The target is a peptidylprolyl isomerase from Flavobacteriaceae.

Target sequence: MKKLFTIIVLFIGVTTYSQDPLLQNSNAKVEMEAKELTNQYTAKLSLTGEQQLLFEQKVAEFLISRNKIEAKYSGKEKLNKLYKLQKEETAEMNDILTRPQLEVYKRVKLKFQPLDEVKTE

Starting minibinder sequence: SKLIELLKELEKLVKKFIKKYEDIKKQAELMLKLIEFAIEDIKEGDDEFAADYVISYFYYFIEKYGDKMDKDDVDEMLDAIEEIEKENQ

All structures and binding outcomes here are predictions from computer models, not measurements.

## Design 1: E29K and A50Q

In the starting binder, E29 on helix 2 has no lasting target contact, and A50 on helix 3 just grazes target Y83. Mutating both is predicted to be damaging, so the starting binder remains the baseline. Neither new side chain engages the target, and binder E85 loses its salt bridge to target R107. The contacts give no clear cause.

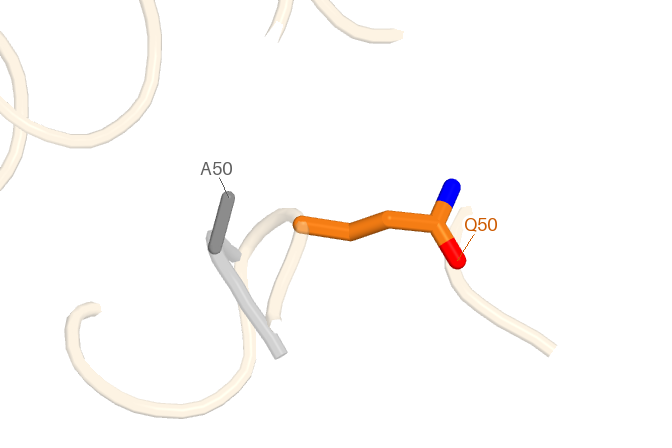
A50Q, with the old binder laid onto the new pose and no target residue near enough to draw; close-ups show old side chains in gray, new ones in orange and target residues in blue. Dashes in these pictures mark polar contacts in a single prediction; only those that persist from model to model count as bonds in the text.

## Design 2: E29I and A50I

The same two positions, one away from the target and one skimming target Y83, now receive isoleucine. The predicted loss is large, and the baseline stays. No reliable binding arrangement emerges. Position 50 may have little room beyond alanine, although the mutation at 29 could also contribute.

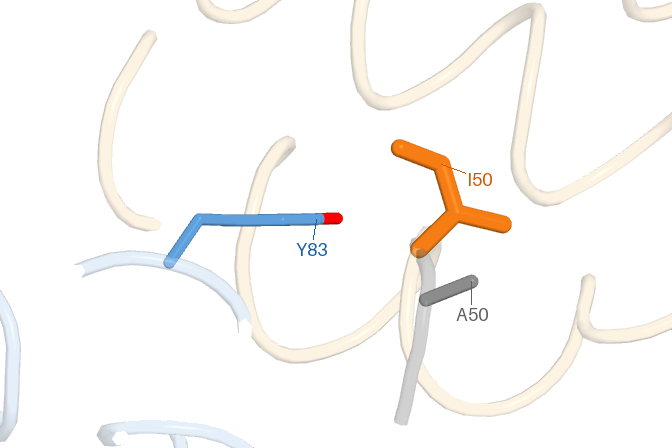
A50I, shown with target Y83.

## Design 3: L30Y, L34K and Y57F

On helix 2, L30 lies against target L79 and D116, and L34 against target Y83. Y57 on helix 3 only brushes target L110. These mutations are predicted to destabilize the complex severely and are dropped. The model cannot place the binder with confidence. A charge at the hydrophobic position 34 is a plausible cause, but it is not tested alone.

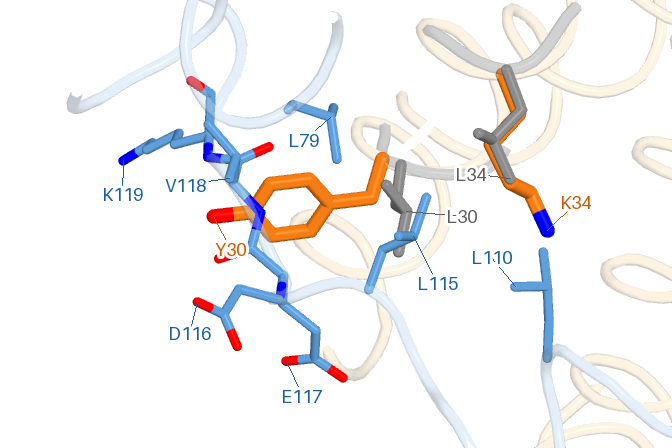
L30Y and L34K laid onto the earlier design's pose, with target L79, L110 and L115 through K119.

## Design 4: K26Q, K33Y and Y59E

On helix 2, K26 makes no consistent contact and K33 rests on target L79. Y59 on helix 3 leans on target R107. The combination is predicted to be advantageous and becomes the baseline.

Q26 reaches target V118, Y33 covers target K76 as well as L79, and E59 stays in faint contact with target R107. Replacing two lysines and adding a glutamate probably suits this lysine-rich surface, while the Y33 ring offers a broader face for packing. The credit cannot be divided.

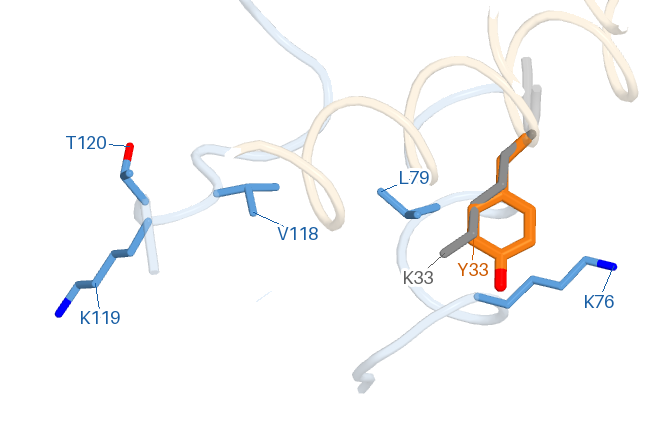
K33Y, with target K76, L79, V118, K119 and T120.

## Design 5: L34E, F37I and K64T

Binder L34 now touches target Y83 and L110, and F37, one turn along, covers target L79, N80 and Y83. K64 on helix 3 has no regular partner. A large predicted loss leaves the baseline unchanged. With no trustworthy model of the complex, the reason is uncertain, but adding a charge and removing a ring could both disrupt the hydrophobic face of helix 2.

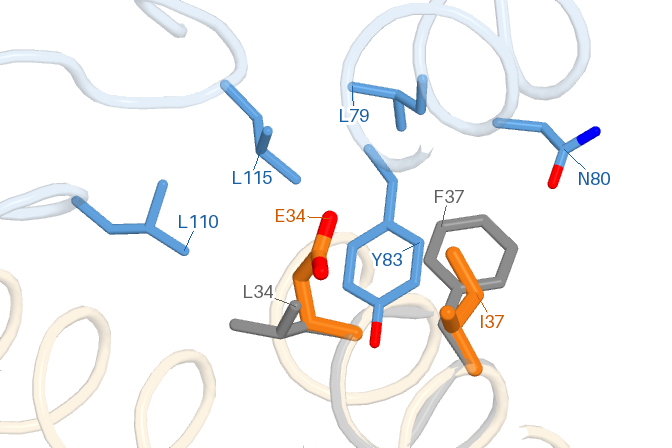
F37I and L34E laid onto the earlier design's pose, with target L79, N80, Y83, L110 and L115.

## Design 6: Y53V and K68R

Y53 on helix 3 sits among target Y83, Q86, K87 and L110 and hydrogen-bonds to target T90. Binder K68 is at the very edge of target T120. The pair is predicted to be damaging and is not kept. V53 reaches only target Y83, and R68 finds no partner. Valine is probably too short to fill the space the ring occupied.

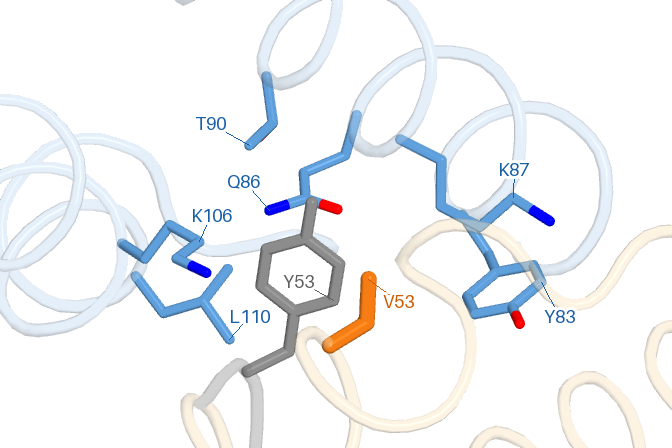
Y53V, with target Y83, Q86, K87, T90, K106 and L110.

## Design 7: Y53F and S56F

Binder Y53 holds its central place and its hydrogen bond to target T90. S56, one turn along, touches target R107 and L110 and hydrogen-bonds to the nearby target backbone. Two phenylalanines here are predicted to stabilize the complex greatly, giving a new baseline.

F53 settles against target Y83, L110 and L115, while F56 lies along target K106 and R107, whose long carbon chains can support a ring. Binder F49 also gains contact with target Y83. Better hydrophobic packing appears to outweigh the lost hydrogen bonds, though neither mutation is isolated.

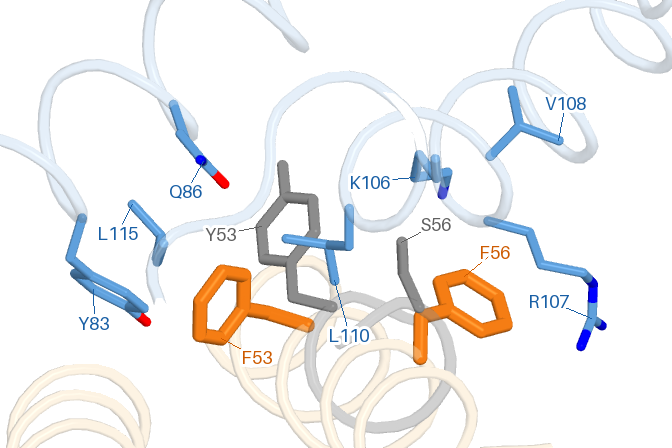
Y53F and S56F, with target Y83, Q86, K106, R107, V108, L110 and L115.

## Design 8: Q27P and I35V

On helix 2, Q27 grazes target D116, and I35 has no sustained target contact. The mutations are predicted to be tolerated, without a gain, so the baseline stands. Neither P27 nor V35 engages the target, which fits a peripheral role for both.

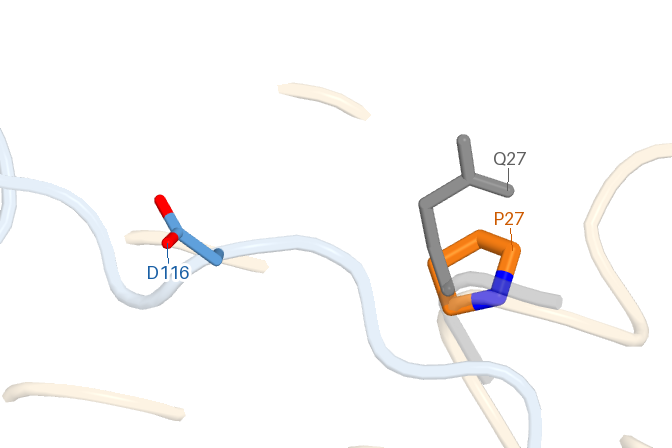
Q27P, shown with target D116.

## Design 9: E36R and F49A

E36 on helix 2 forms a salt bridge with target K76. F49 on helix 3 spreads across target Y83, Q86, K87 and T90. The result is a predicted loss, and both mutations are discarded. R36 has no partner, and A49 only skims target K87. The lost charge pair, the lost aromatic surface or both could be responsible.

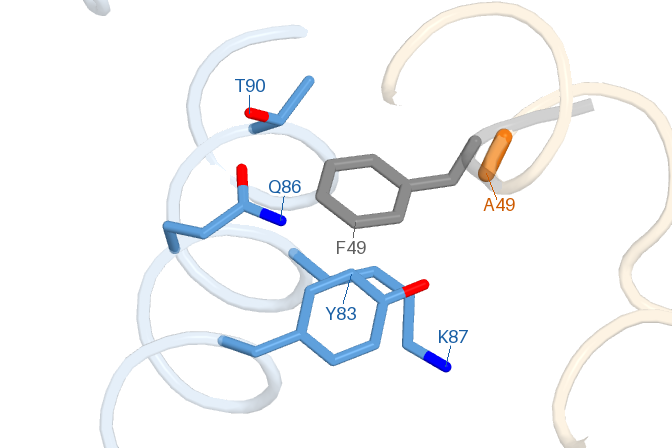
F49A, with target Y83, Q86, K87 and T90.

## Design 10: F56R and E63Y

On helix 3, F56 rests on target K106 and R107, and E63 pairs with target K111. Predicted binding hardly changes, and the baseline is retained. R56 still lies against target R107 despite their like charges, and Y63 contacts target K111. The salt bridge from binder D52 to target K106 disappears. Packing along these basic side chains may make up for the poorer charge match.

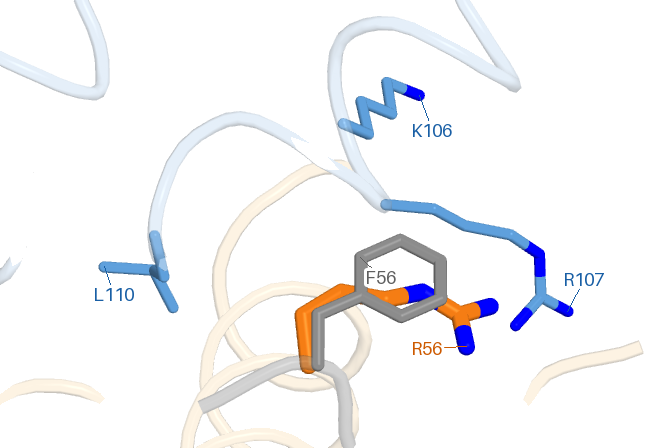
F56R, with target K106, R107 and L110.

## Design 11: L30M and E63D

Binder L30 contacts target L79, D116 and T120, while E63 makes its salt bridge to target K111. Both conservative mutations together are predicted to be tolerated, but do not displace the baseline. M30 touches target L79, L115 and D116, much as leucine might. The shorter D63 loses its partner, suggesting that this salt bridge is dispensable.

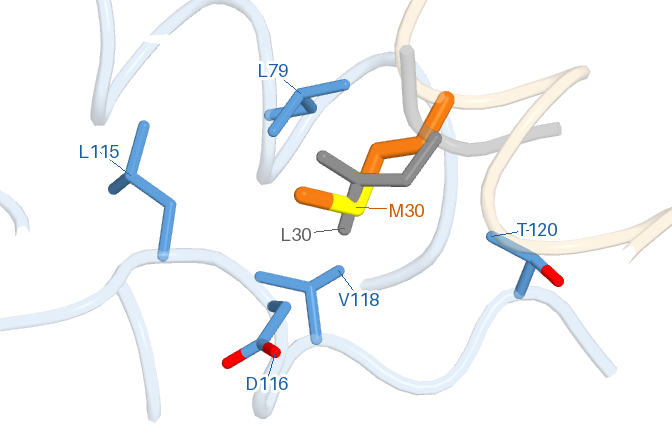
L30M, with target L79, L115, D116, V118 and T120.

## Design 12: L30F, A50D and D52N

Binder L30 sits between target L79 and the target's C-terminal loop, and A50 is just within reach of target Y83. D52 on helix 3 pairs with target K106 but also lies near the like-charged target E103. The set is predicted to destabilize the complex and is dropped.

F30 contacts target L79, L115 and D116. D50 takes over the salt bridge to target K106, leaving N52 unpaired. However, binder L34 loses target L79, and binder F49 loses target Y83 and Q86. Larger side chains at 30 or 50 may disturb this neighboring packing.

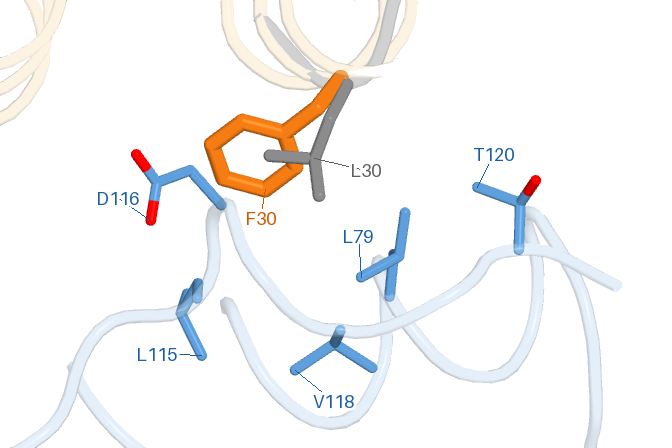
L30F, with target L79, L115, D116, V118 and T120.

## Design 13: Y33D, F56Y and E76A

Binder Y33 covers target K76 and L79, and F56 lies on target K106 and R107. Binder E76, on helix 4, is outside the interface. The mutations are predicted to be severely damaging, so the baseline holds.

The binder shifts position. D33 keeps only target K76, while Y56 moves to target L110 and L115 and hydrogen-bonds to the backbone of the latter. Binder F37 leaves target Y83, and the E36 salt bridge breaks. The new contacts apparently cannot replace the old, though which mutation drives the shift is unclear.

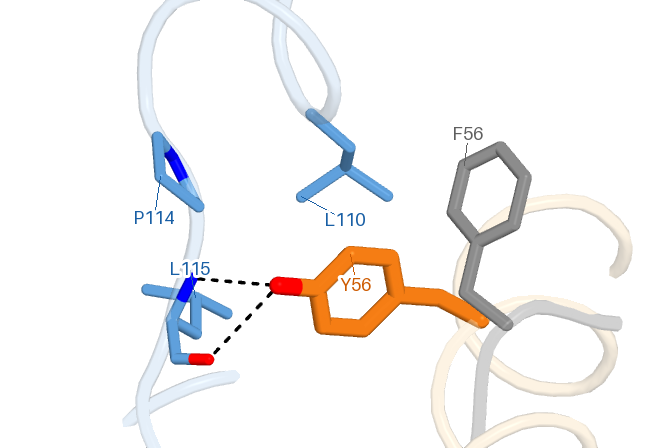
F56Y, with the old binder laid onto the new pose beside target L110, P114 and L115.

## Design 14: F49Q and Y60F

Binder F49 spans target Y83, Q86, K87 and T90. Farther along helix 3, Y60 nestles against target L110, K111, P114 and D116 and hydrogen-bonds to that aspartate. The predicted loss is large, and neither mutation is kept. Q49 retains only target K87, and F60 only target K111. The ring at 49 and the hydroxyl at 60 may each anchor one end of the helix.

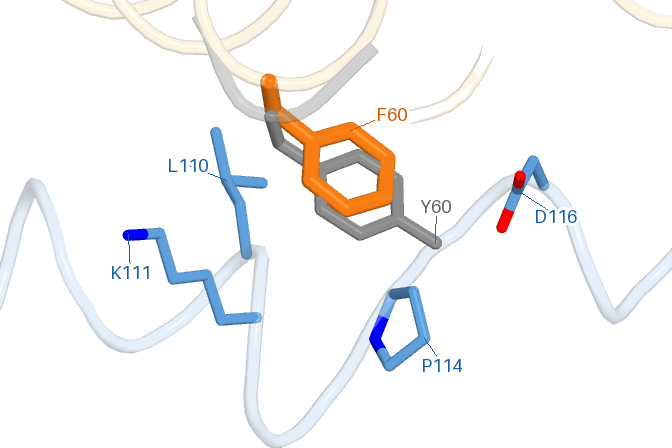
Y60F, with target L110, K111, P114 and D116.

## Design 15: Y33H and Y60W

Binder Y33 rests on target K76 and L79, and Y60 both touches and hydrogen-bonds to target D116. Exchanging these rings is predicted to be damaging, and the baseline continues. H33 keeps its partners and adds target T120. W60 preserves the packing but hydrogen-bonds to the backbone of target L110 instead. With so much retained, the cause is uncertain, but both substitutions at 60 lose the hydrogen bond to target D116.

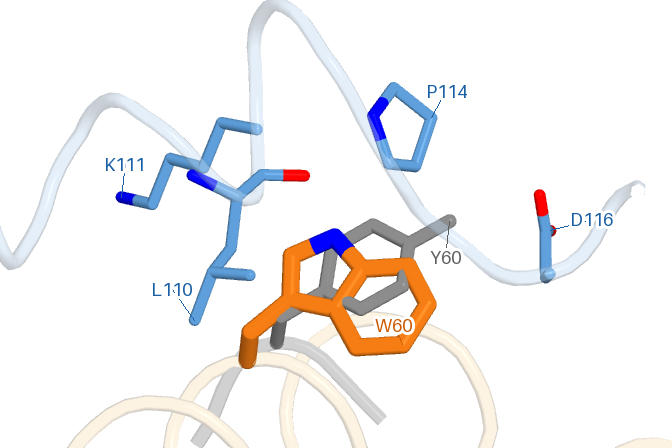
Y60W, with target L110, K111, P114 and D116.

## Design 16: Q27P and L30N

Binder Q27 is in slight contact with target D116, and L30 lies against target L79, D116 and T120. This pair brings a predicted gain and becomes the baseline.

P27 rests on target D116. N30 still touches target L79 and D116, and now hydrogen-bonds to target T120 and to the backbone of target L115, D116 and V118. Its amide can donate and accept hydrogen bonds, which suits a loop with exposed backbone. Because Q27P brought no gain in design 8, N30 is the likelier source, though the two may cooperate.

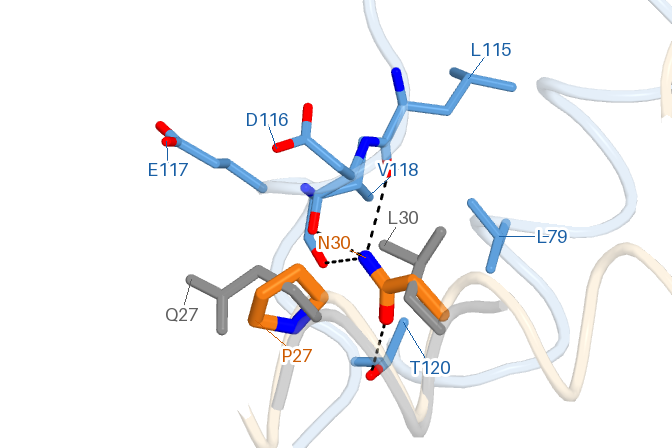
L30N and Q27P, with target L79, L115, D116, E117, V118 and T120.

## Design 17: D41W and F53M

D41 on helix 2 hydrogen-bonds to target Y83 and forms a salt bridge with target K87. Binder F53 sits against target Y83, L110 and L115. The mutations are predicted to destabilize the complex strongly and are rejected.

W41 touches target Y83 but loses both polar interactions, and M53 only brushes target Y83 and Q86. Binder P27 and N30 also lose contacts with the target loop. Losing a polar anchor and a central ring together may unsettle the wider interface.

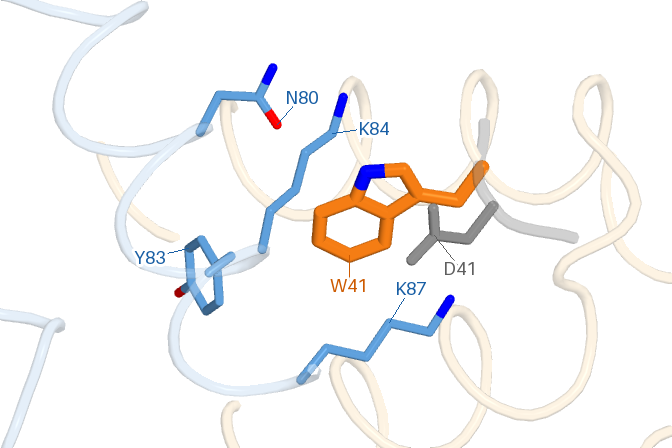
D41W, with target N80, Y83, K84 and K87.

## Design 18: L32A, Y57F and D70E

Binder L32 on helix 2 and D70 in a loop have no steady partners. Y57 contacts target L110 and D116 and hydrogen-bonds to the backbone of the latter. The mutations are predicted to be tolerated, with no gain, and the baseline remains. A32 and E70 stay clear of the target, while F57 keeps the packing without the hydrogen bond. The hydroxyl at 57 therefore seems optional.

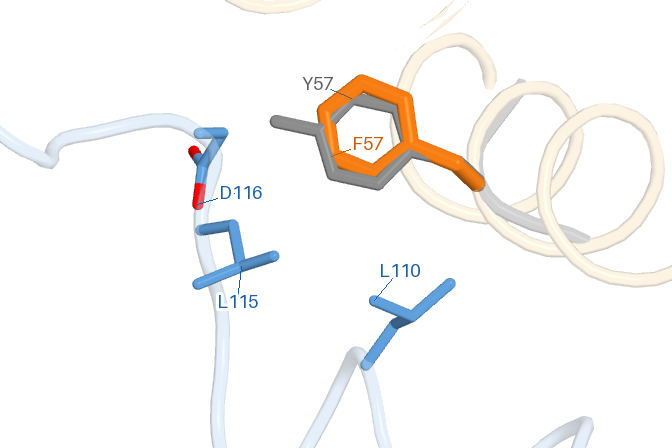
Y57F, with target L110, L115 and D116.

## The final design

The best overall is design 16, which carries K26Q, Q27P, L30N, K33Y, Y53F, S56F and Y59E. It shows a large predicted gain over the starting binder, and its interface is modeled with confidence.

Final sequence: SKLIELLKELEKLVKKFIKKYEDIKQPAENMLYLIEFAIEDIKEGDDEFAADFVIFYFEYFIEKYGDKMDKDDVDEMLDAIEEIEKENQ

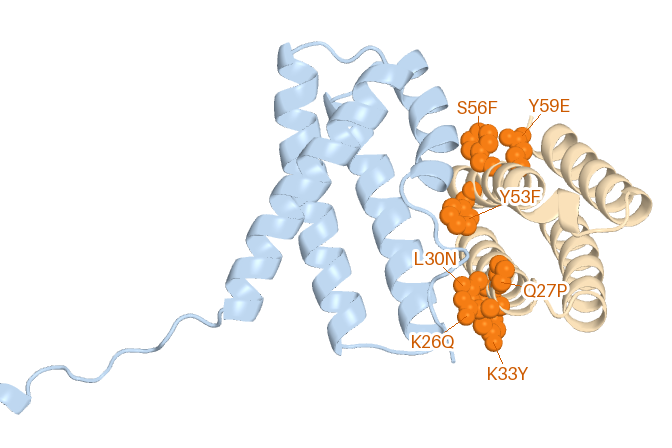
The final complex, with the target in pale blue, the binder in pale orange and side chains that differ from the start as orange spheres.

## What the predictions favor

The predictions favor a hydrophobic center on binder helices 2 and 3, facing target L79, Y83, L110 and L115. Leucine at 34 and phenylalanines at 37, 49 and 53 supply it, flanked by Y33 and F56, although 56 also accepts arginine in one combination. The target's C-terminal loop favors hydrogen-bonding partners, especially asparagine at binder position 30 and tyrosine at 60.

Around this center, acidic binder residues meet basic target residues: E36 with K76, D41 and D46 with K87, D52 with K106, E59 with R107, and E63 with K111. Designs that lose the pairs at 36 or 41 fare worse, whereas those at 52 and 63 appear dispensable.

The predictions argue against charge at binder position 34, anything larger than alanine at 50, nonaromatic side chains at 49 or 53, and replacing the tyrosine at 33 or 60. Each of these preferences is inferred from mutations made in combination.